A nanobody against a DUF6876 family protein

The starting design is a 119-residue nanobody (VHH) that meets its target, a DUF6876 family protein from Bacteroidota, with all three CDR loops and part of its framework. All structures and binding effects here are computed estimates that only experiments could confirm. Numbering is sequential along each chain.

Target sequence: METTLSPQEIRENLAQFHGTENFYKHPLCNVIWTDGAQYVIDSCNAHWLVSDVSIQCDALKDKSEFIKVQLSCENEKGTLEYTNGNGKLLHVHEYRYTDFPLDVIAFYYTNGTLLLPSEY

Starting design: QVQLVESGGGLVQPGGSLRLSCAASGSISDLFLVGWYRQAPGEQRESVASMLYYGLTNYADSVKGRFTISRDNAKNTVALQMNSLKPEDTAVYYCHAYRSSSRSDAEYWGQGTQVTVSS

Co-folded model of the target and the binder:
Amino acid sequence: METTLSPQEIRENLAQFHGTENFYKHPLCNVIWTDGAQYVIDSCNAHWLVSDVSIQCDALKDKSEFIKVQLSCENEKGTLEYTNGNGKLLHVHEYRYTDFPLDVIAFYYTNGTLLLPSEY
Amino acid sequence: QVQLVESGGGLVQPGGSLRLSCAASGSISDLFLVGWYRQAPGEQRESVASMLYYGLTNYADSVKGRFTISRDNAKNTVALQMNSLKPEDTAVYYCHAYRSSSRSDAEYWGQGTQVTVSS
């Protein structure tokens, strides 16, 4: 099923996630994610993003108990930044091309769980 | 498409060593994650060792200090050096890989190789 929502409609819906009813397990690492993260997958055709972030956060879990992840998209390129709770950069991954529909999105990672900031 | 074929399994005594190898049909330099899982009878498959595209490794607590993952991009292989083997390491070991781009992703699994640690 293809999404027909605009980027603005997606951002408005993301703001409505304040908690989660379900958890979804990553197949390749010990990470679960929330309904909000699943909505990003579904609305943005972005399993690749949530999966990449999950794998990377799992690999960084011993360096920080809390990780903020932000994707910034400009000129069809993406920069995915991982910081701790004090703004210290842990890792950066660059996407040379992306058609991700939002210019910015963030996730939090804590205790094996990937979630939206609005769900924290 | 990436095809993965494991080799190097077998029977070994406790305290022994084995080196598993995983040959990939495509370039492994473009893979986001490569790694090894294992599954004992009646158990769920568990991660043993993994390596991200820039070289960062992760190991299960039960194998830290005994197992080492490595890769050789020129030979298109991923290896698992297993030292100080214990009976509880007995399992089928699977090579896996994850390919990701900003539009799609896919996971790939080998067929597995049996490792048996027994006197």

The binder's CDR1 rests on the target's helical D52 and I55, while CDR2 reaches Q56, A59 and the strand residues H91 and H93. CDR3 runs past the target's H47, W48 and S51 to Y95, Y97 and T98, and joins the framework around the target's L28. Each design adds mutations to the template, the best design so far.

The first design changes Y to E at position 98 and S to N at position 100, both in CDR3. It is predicted to be a far worse binder than the template and has no reliable pose. The binder's Y98 normally touches target L28 and I55 and hydrogen-bonds to S51, while its S100 bonds to target D52. Glutamate may suit neither the hydrophobic neighbors nor the nearby acid.

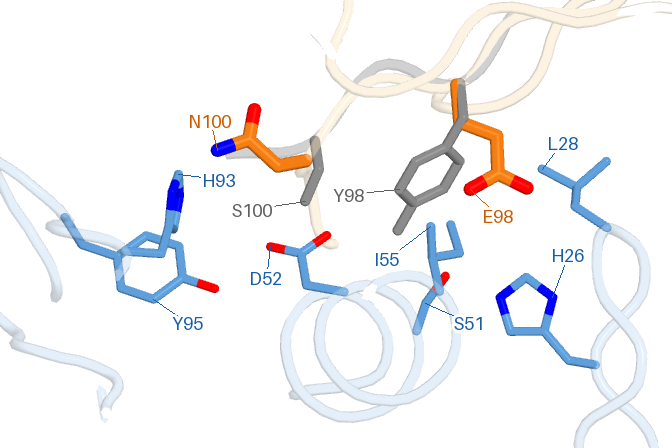
Y to E at position 98 and S to N at position 100, laid onto the template's pose near target L28, S51, D52 and I55, with old side chains gray, new ones orange and target residues blue. Here and below, any dashes link polar atoms that lie close in one sampled model; the text follows the consensus of the predictions, so the two can differ.

Changing S to G at position 101 and S to V at position 102 should make binding much less avid. The binder's S101 only grazes target W48, but S102 nestles against W48, Y95 and T98 and bonds to the backbone of Y97. Valine has no hydroxyl for that bond and glycine may loosen CDR3, though the uncertain pose cannot show which matters.

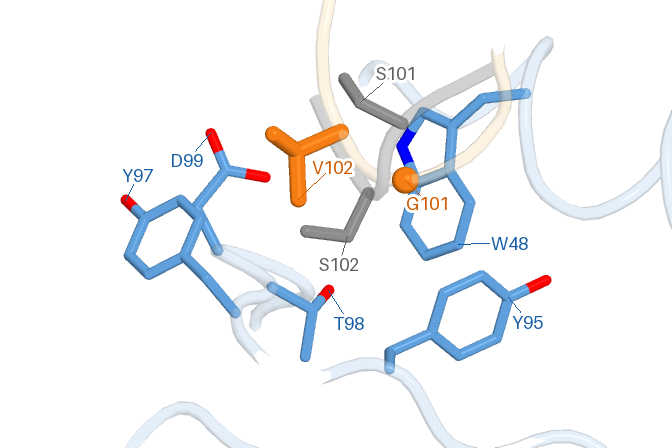
S to G at position 101 and S to V at position 102, near target W48, Y95 and Y97.

Introduced together, Y to N at position 54 and S to G at position 102 are predicted to be about neutral for binding. In CDR2, N54 keeps the tyrosine's contact with target H91 but loses Q56, and the binder's L56 leaves target A59. G102 trades the serine's contacts for hydrogen bonds from its backbone to target T98 and D99, which may compensate.

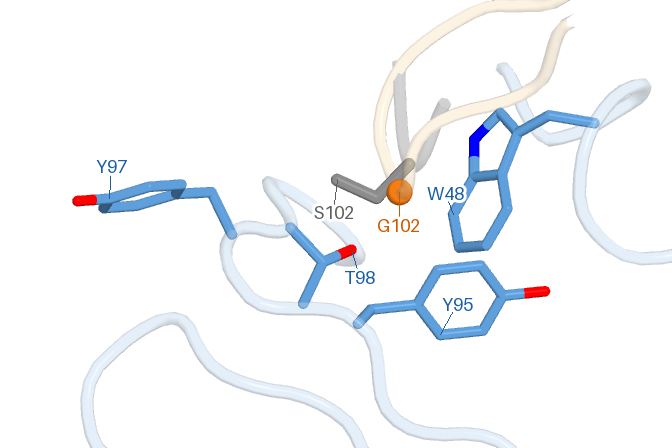
S to G at position 102, near target W48, Y95, Y97 and T98.

Following H to T at position 96 and E to T at position 107, the binder is modelled to bind more strongly. Both CDR3 positions still touch target L28, although 107 gives up P27, and the binder's L33 now reaches L28 too. Compact, uncharged threonines plausibly fit better around a leucine, but their shares cannot be separated. This design becomes the template.

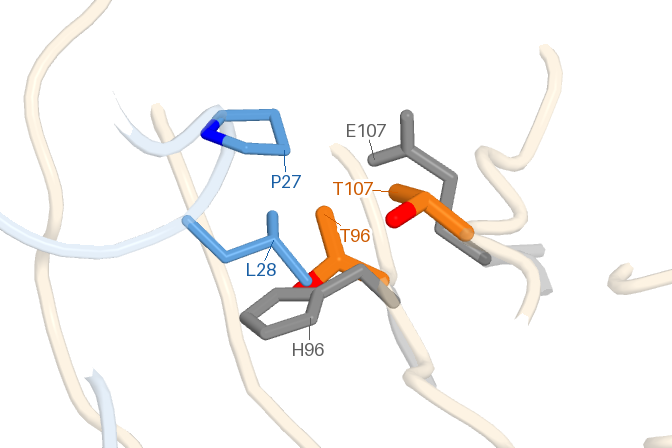
H to T at position 96 and E to T at position 107, beside target P27 and L28.

The design with F to A at position 32 and Y to F at position 98 shows a large loss in predicted affinity and no settled pose. Alanine removes the CDR1 ring that covers target D52 and I55. Phenylalanine removes the hydroxyl that, in this template, bonds to target S51 and D52, so both mutations strip contacts from the same helix.

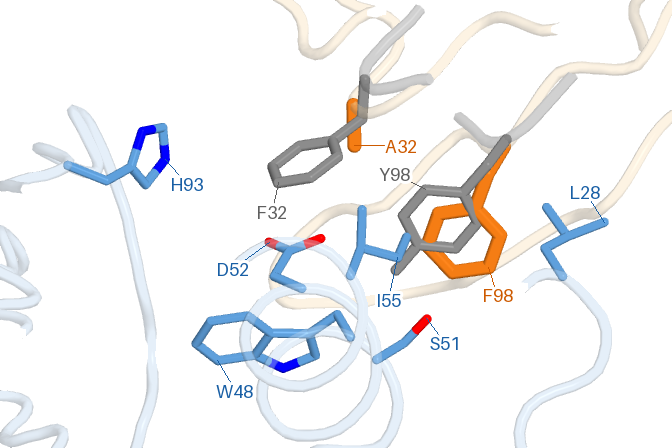
F to A at position 32 and Y to F at position 98, near target S51, D52 and I55.

With N to E at position 58 and S to M at position 100, the binder is expected to bind far less tightly, and its placement is unclear. The binder's N58 merely brushes target A59. The likelier problem is methionine, which cannot replace the serine's hydrogen bond to target D52.

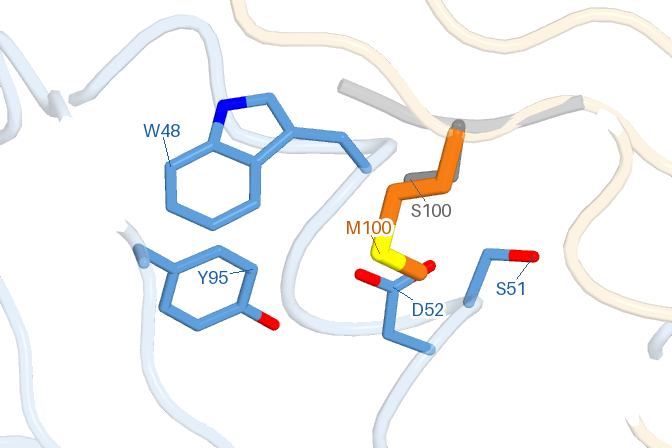
S to M at position 100, laid onto the template's pose near target W48 and D52.

The design with S to N at position 100 and T to A at position 107 is predicted to be a much poorer binder, with no dependable pose. Asparagine can donate a hydrogen bond but may be too long to meet target D52 as serine does. Alanine also offers target L28 less surface than threonine.

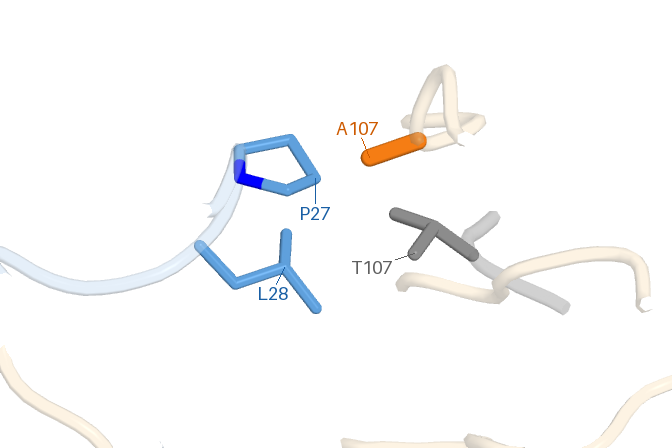
T to A at position 107, beside target P27 and L28.

Changing Y to D at position 54 should leave binding much as it is in the template. The tyrosine bonds to target Q56 and leans on H91, whereas aspartate bonds to H91. The binder's L52 and Y53 take up contact with Q56, apparently covering for the missing ring.

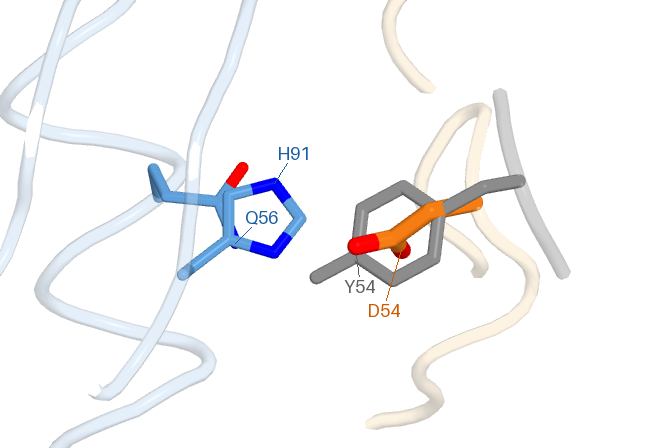
Y to D at position 54, beside target Q56 and H91.

Together, L to V at position 33 and S to R at position 102 are a major predicted setback, leaving the pose unresolved. Valine shortens a CDR1 side chain that spans target L28 and I55. Arginine is probably too bulky for the serine's niche among target W48, Y95 and T98.

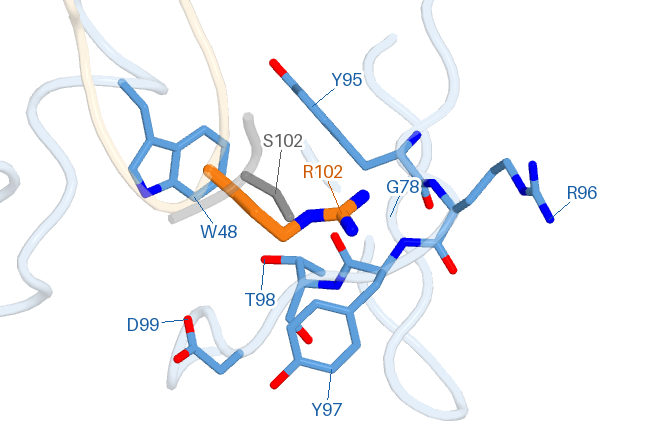
S to R at position 102, laid onto the template's pose near target W48, Y95 and T98.

After Y to V at position 98 and S to N at position 102, modelled binding is far weaker and no clear pose emerges. Valine lacks the tyrosine's reach and its hydroxyl for target S51 and D52, while asparagine may crowd the space beside target W48.

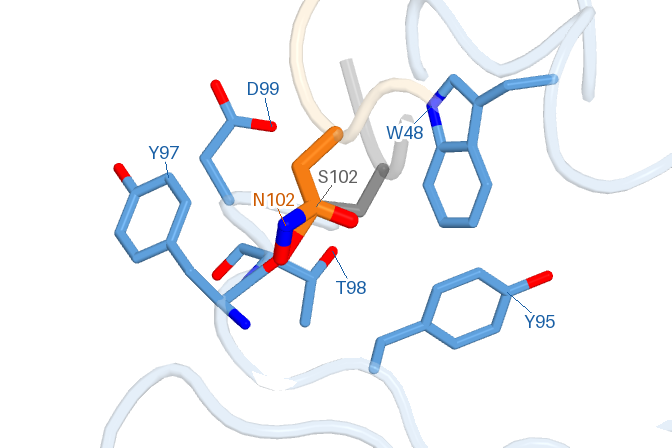
S to N at position 102, near target W48, Y95 and Y97.

Combining Y to H at position 54 with Y to F at position 98 brings a steep drop in computed affinity and an uncertain pose. Position 54 has tolerated losing its tyrosine, so suspicion falls on the missing hydroxyl at 98 and its bonds to target S51 and D52.

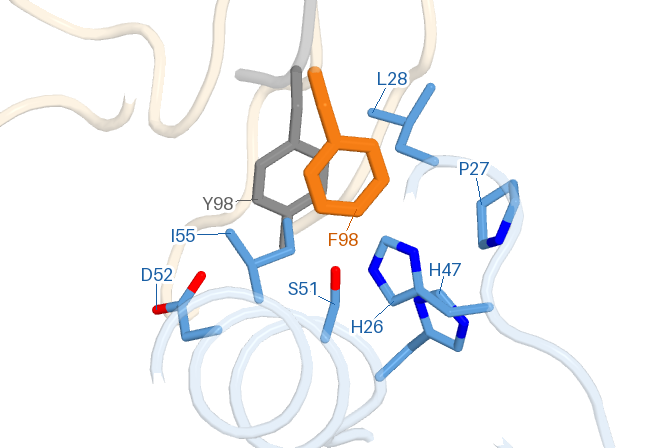
Y to F at position 98, near target S51, D52 and I55.

With Y to S at position 53 and T to L at position 107, binding is expected to be much less tight. The binder's Y53 bonds to target H91 and H93 and lies against H93, but the short serine holds no lasting contact. L107 keeps target L28 and adds P27, so the CDR2 loss is the likelier cause.

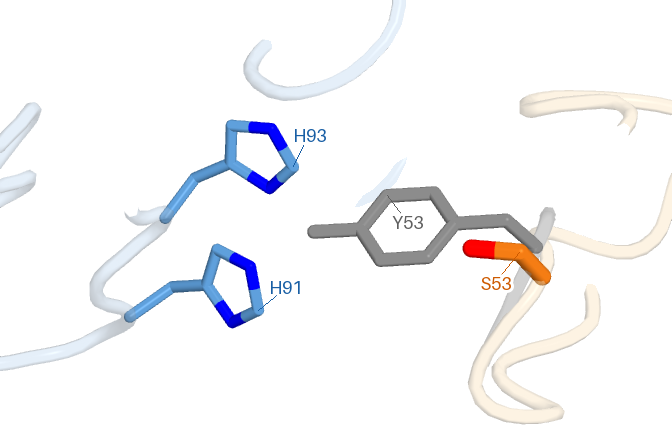
Y to S at position 53, near target H91 and H93.

The design with S to T at position 102 is predicted to be a better binder than the template. Threonine keeps the serine's hydrogen bonds to target W48 and Y97, and its methyl may fill the niche by W48, Y95 and T98 more snugly. Elsewhere, the binder's Y98 settles against target D52, while its L33 and L52 lose target L28 and I55, respectively. This design becomes the template.

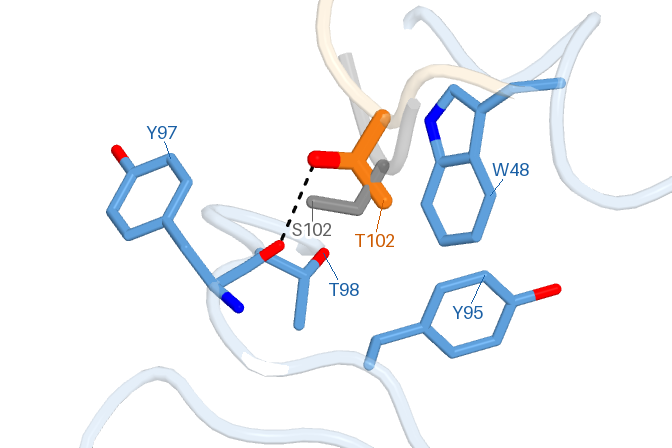
S to T at position 102, among target W48, Y95, Y97 and T98.

Changing Y to W at position 98 and T to D at position 102 should sharply reduce binding, and gives no trustworthy pose. Tryptophan is bulkier and lacks the hydroxyl for target S51 and D52. Aspartate would put a charge against the target's aromatic W48 and Y95.

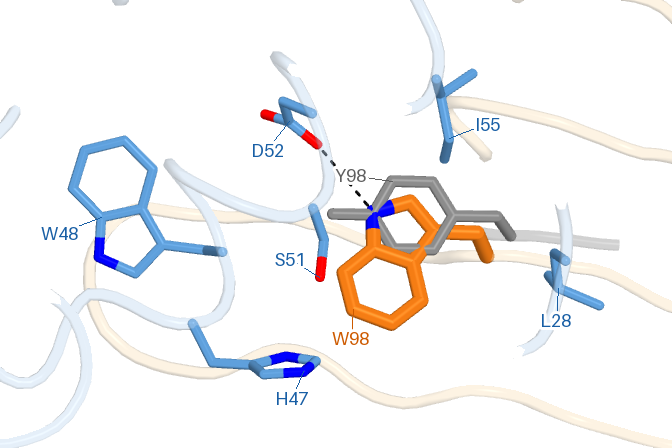
Y to W at position 98, near target S51, D52 and I55.

Introducing Y to R at position 54 and D to K at position 105 is a severe setback for modelled binding, with the pose left in doubt. In CDR3, D105 hydrogen-bonds to target H47 and the backbone of W48, and lysine reverses its charge. Arginine may also sit poorly beside target Q56 and H91.

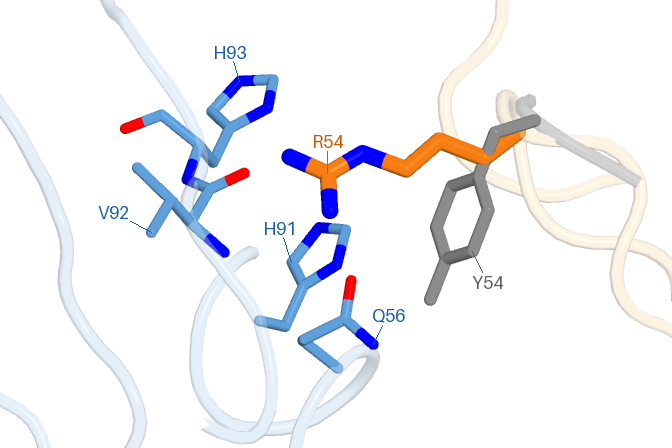
Y to R at position 54, laid onto the template's pose near target Q56 and H91.

Following A to L at position 97 and Y to F at position 98, predicted binding is far weaker and the pose is unreliable. The binder's A97 hardly meets target L28, and leucine could disturb the base of CDR3. Phenylalanine again forfeits the bonds to target S51 and D52.

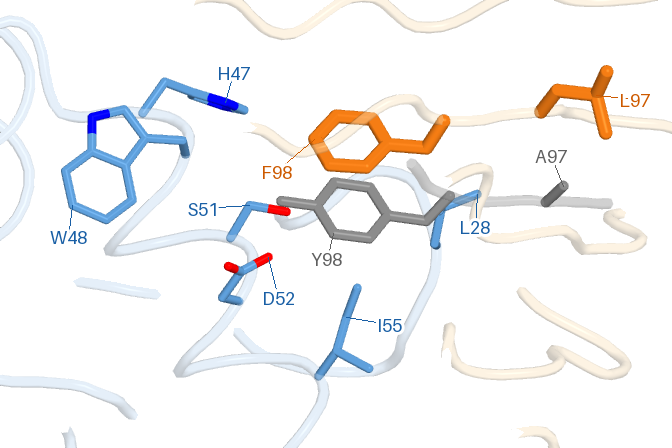
A to L at position 97 and Y to F at position 98, near target L28, S51 and D52.

On the current template, Y to D at position 54 gives essentially no change in computed affinity. Aspartate only skims the tyrosine's partners, target Q56 and H91, and a few contacts elsewhere lapse. The binder's L52 picks up Q56 and its N58 bonds to target D58, perhaps offsetting those losses.

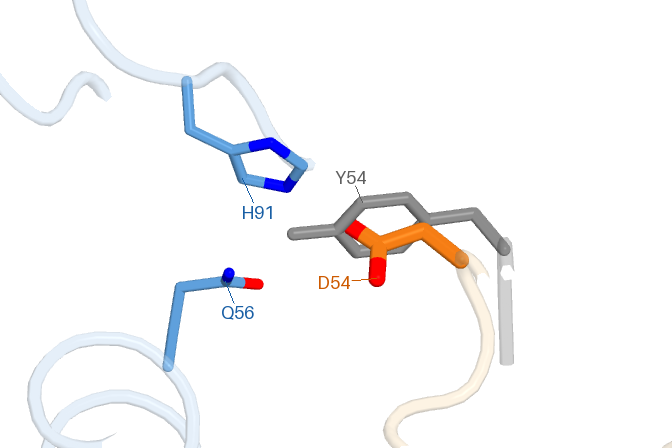
Y to D at position 54, near target Q56 and H91.

With L to M at position 33, N to I at position 58 and T to G at position 102, the binder is expected to bind more tightly. M33 keeps target I55 and adds L28, while I58 takes over target A59 from the binder's L56. G102 exchanges the threonine's niche for backbone bonds to target T98 and D99. The binder's F32, L52 and Y98 gain packing, though its T96 leaves target L28. Broader hydrophobic contact may explain the gain, but no mutation is isolated. This design becomes the template.

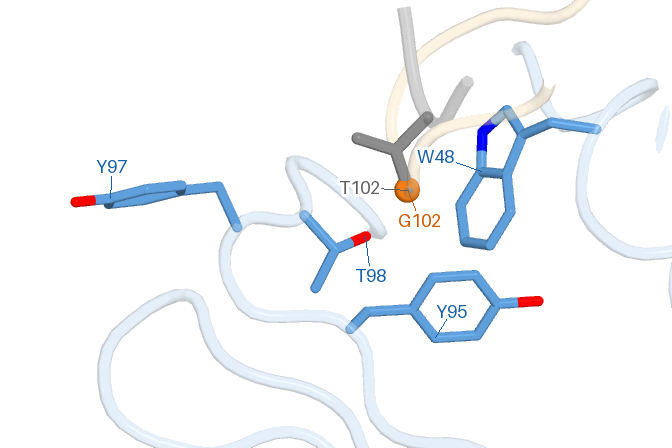
T to G at position 102, near target W48, Y95, Y97 and T98.

That design is the best overall. It carries M33, I58, T96, G102 and T107, has a confidently modelled interface and is predicted to bind far better than the start.

Final sequence: QVQLVESGGGLVQPGGSLRLSCAASGSISDLFMVGWYRQAPGEQRESVASMLYYGLTIYADSVKGRFTISRDNAKNTVALQMNSLKPEDTAVYYCTAYRSSGRSDATYWGQGTQVTVSS

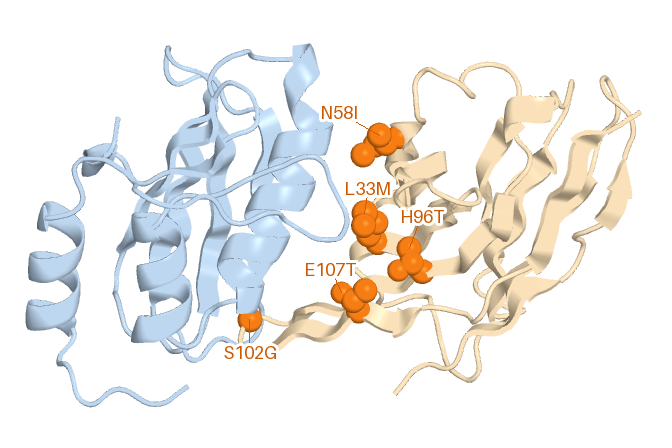
The final complex, with the target pale blue, the binder pale orange and side chains that differ from the start as orange spheres.

The predictions favor a binder that covers target L28 and I55 with uncharged side chains, including F32, M33, Y37, T107 and W109, and meets target A59 with I58. They favor keeping the binder's polar anchors: Y98 for target S51 and D52, S100 for D52, Y53 for H91 and H93, and D105 for H47. Binder position 102 suits a small hydroxyl-bearing residue or glycine, while 54 tolerates aspartate or asparagine. They argue against replacing the anchors, even Y98 with phenylalanine, and against valine or larger or charged residues at 102, although all these warnings come from paired mutations.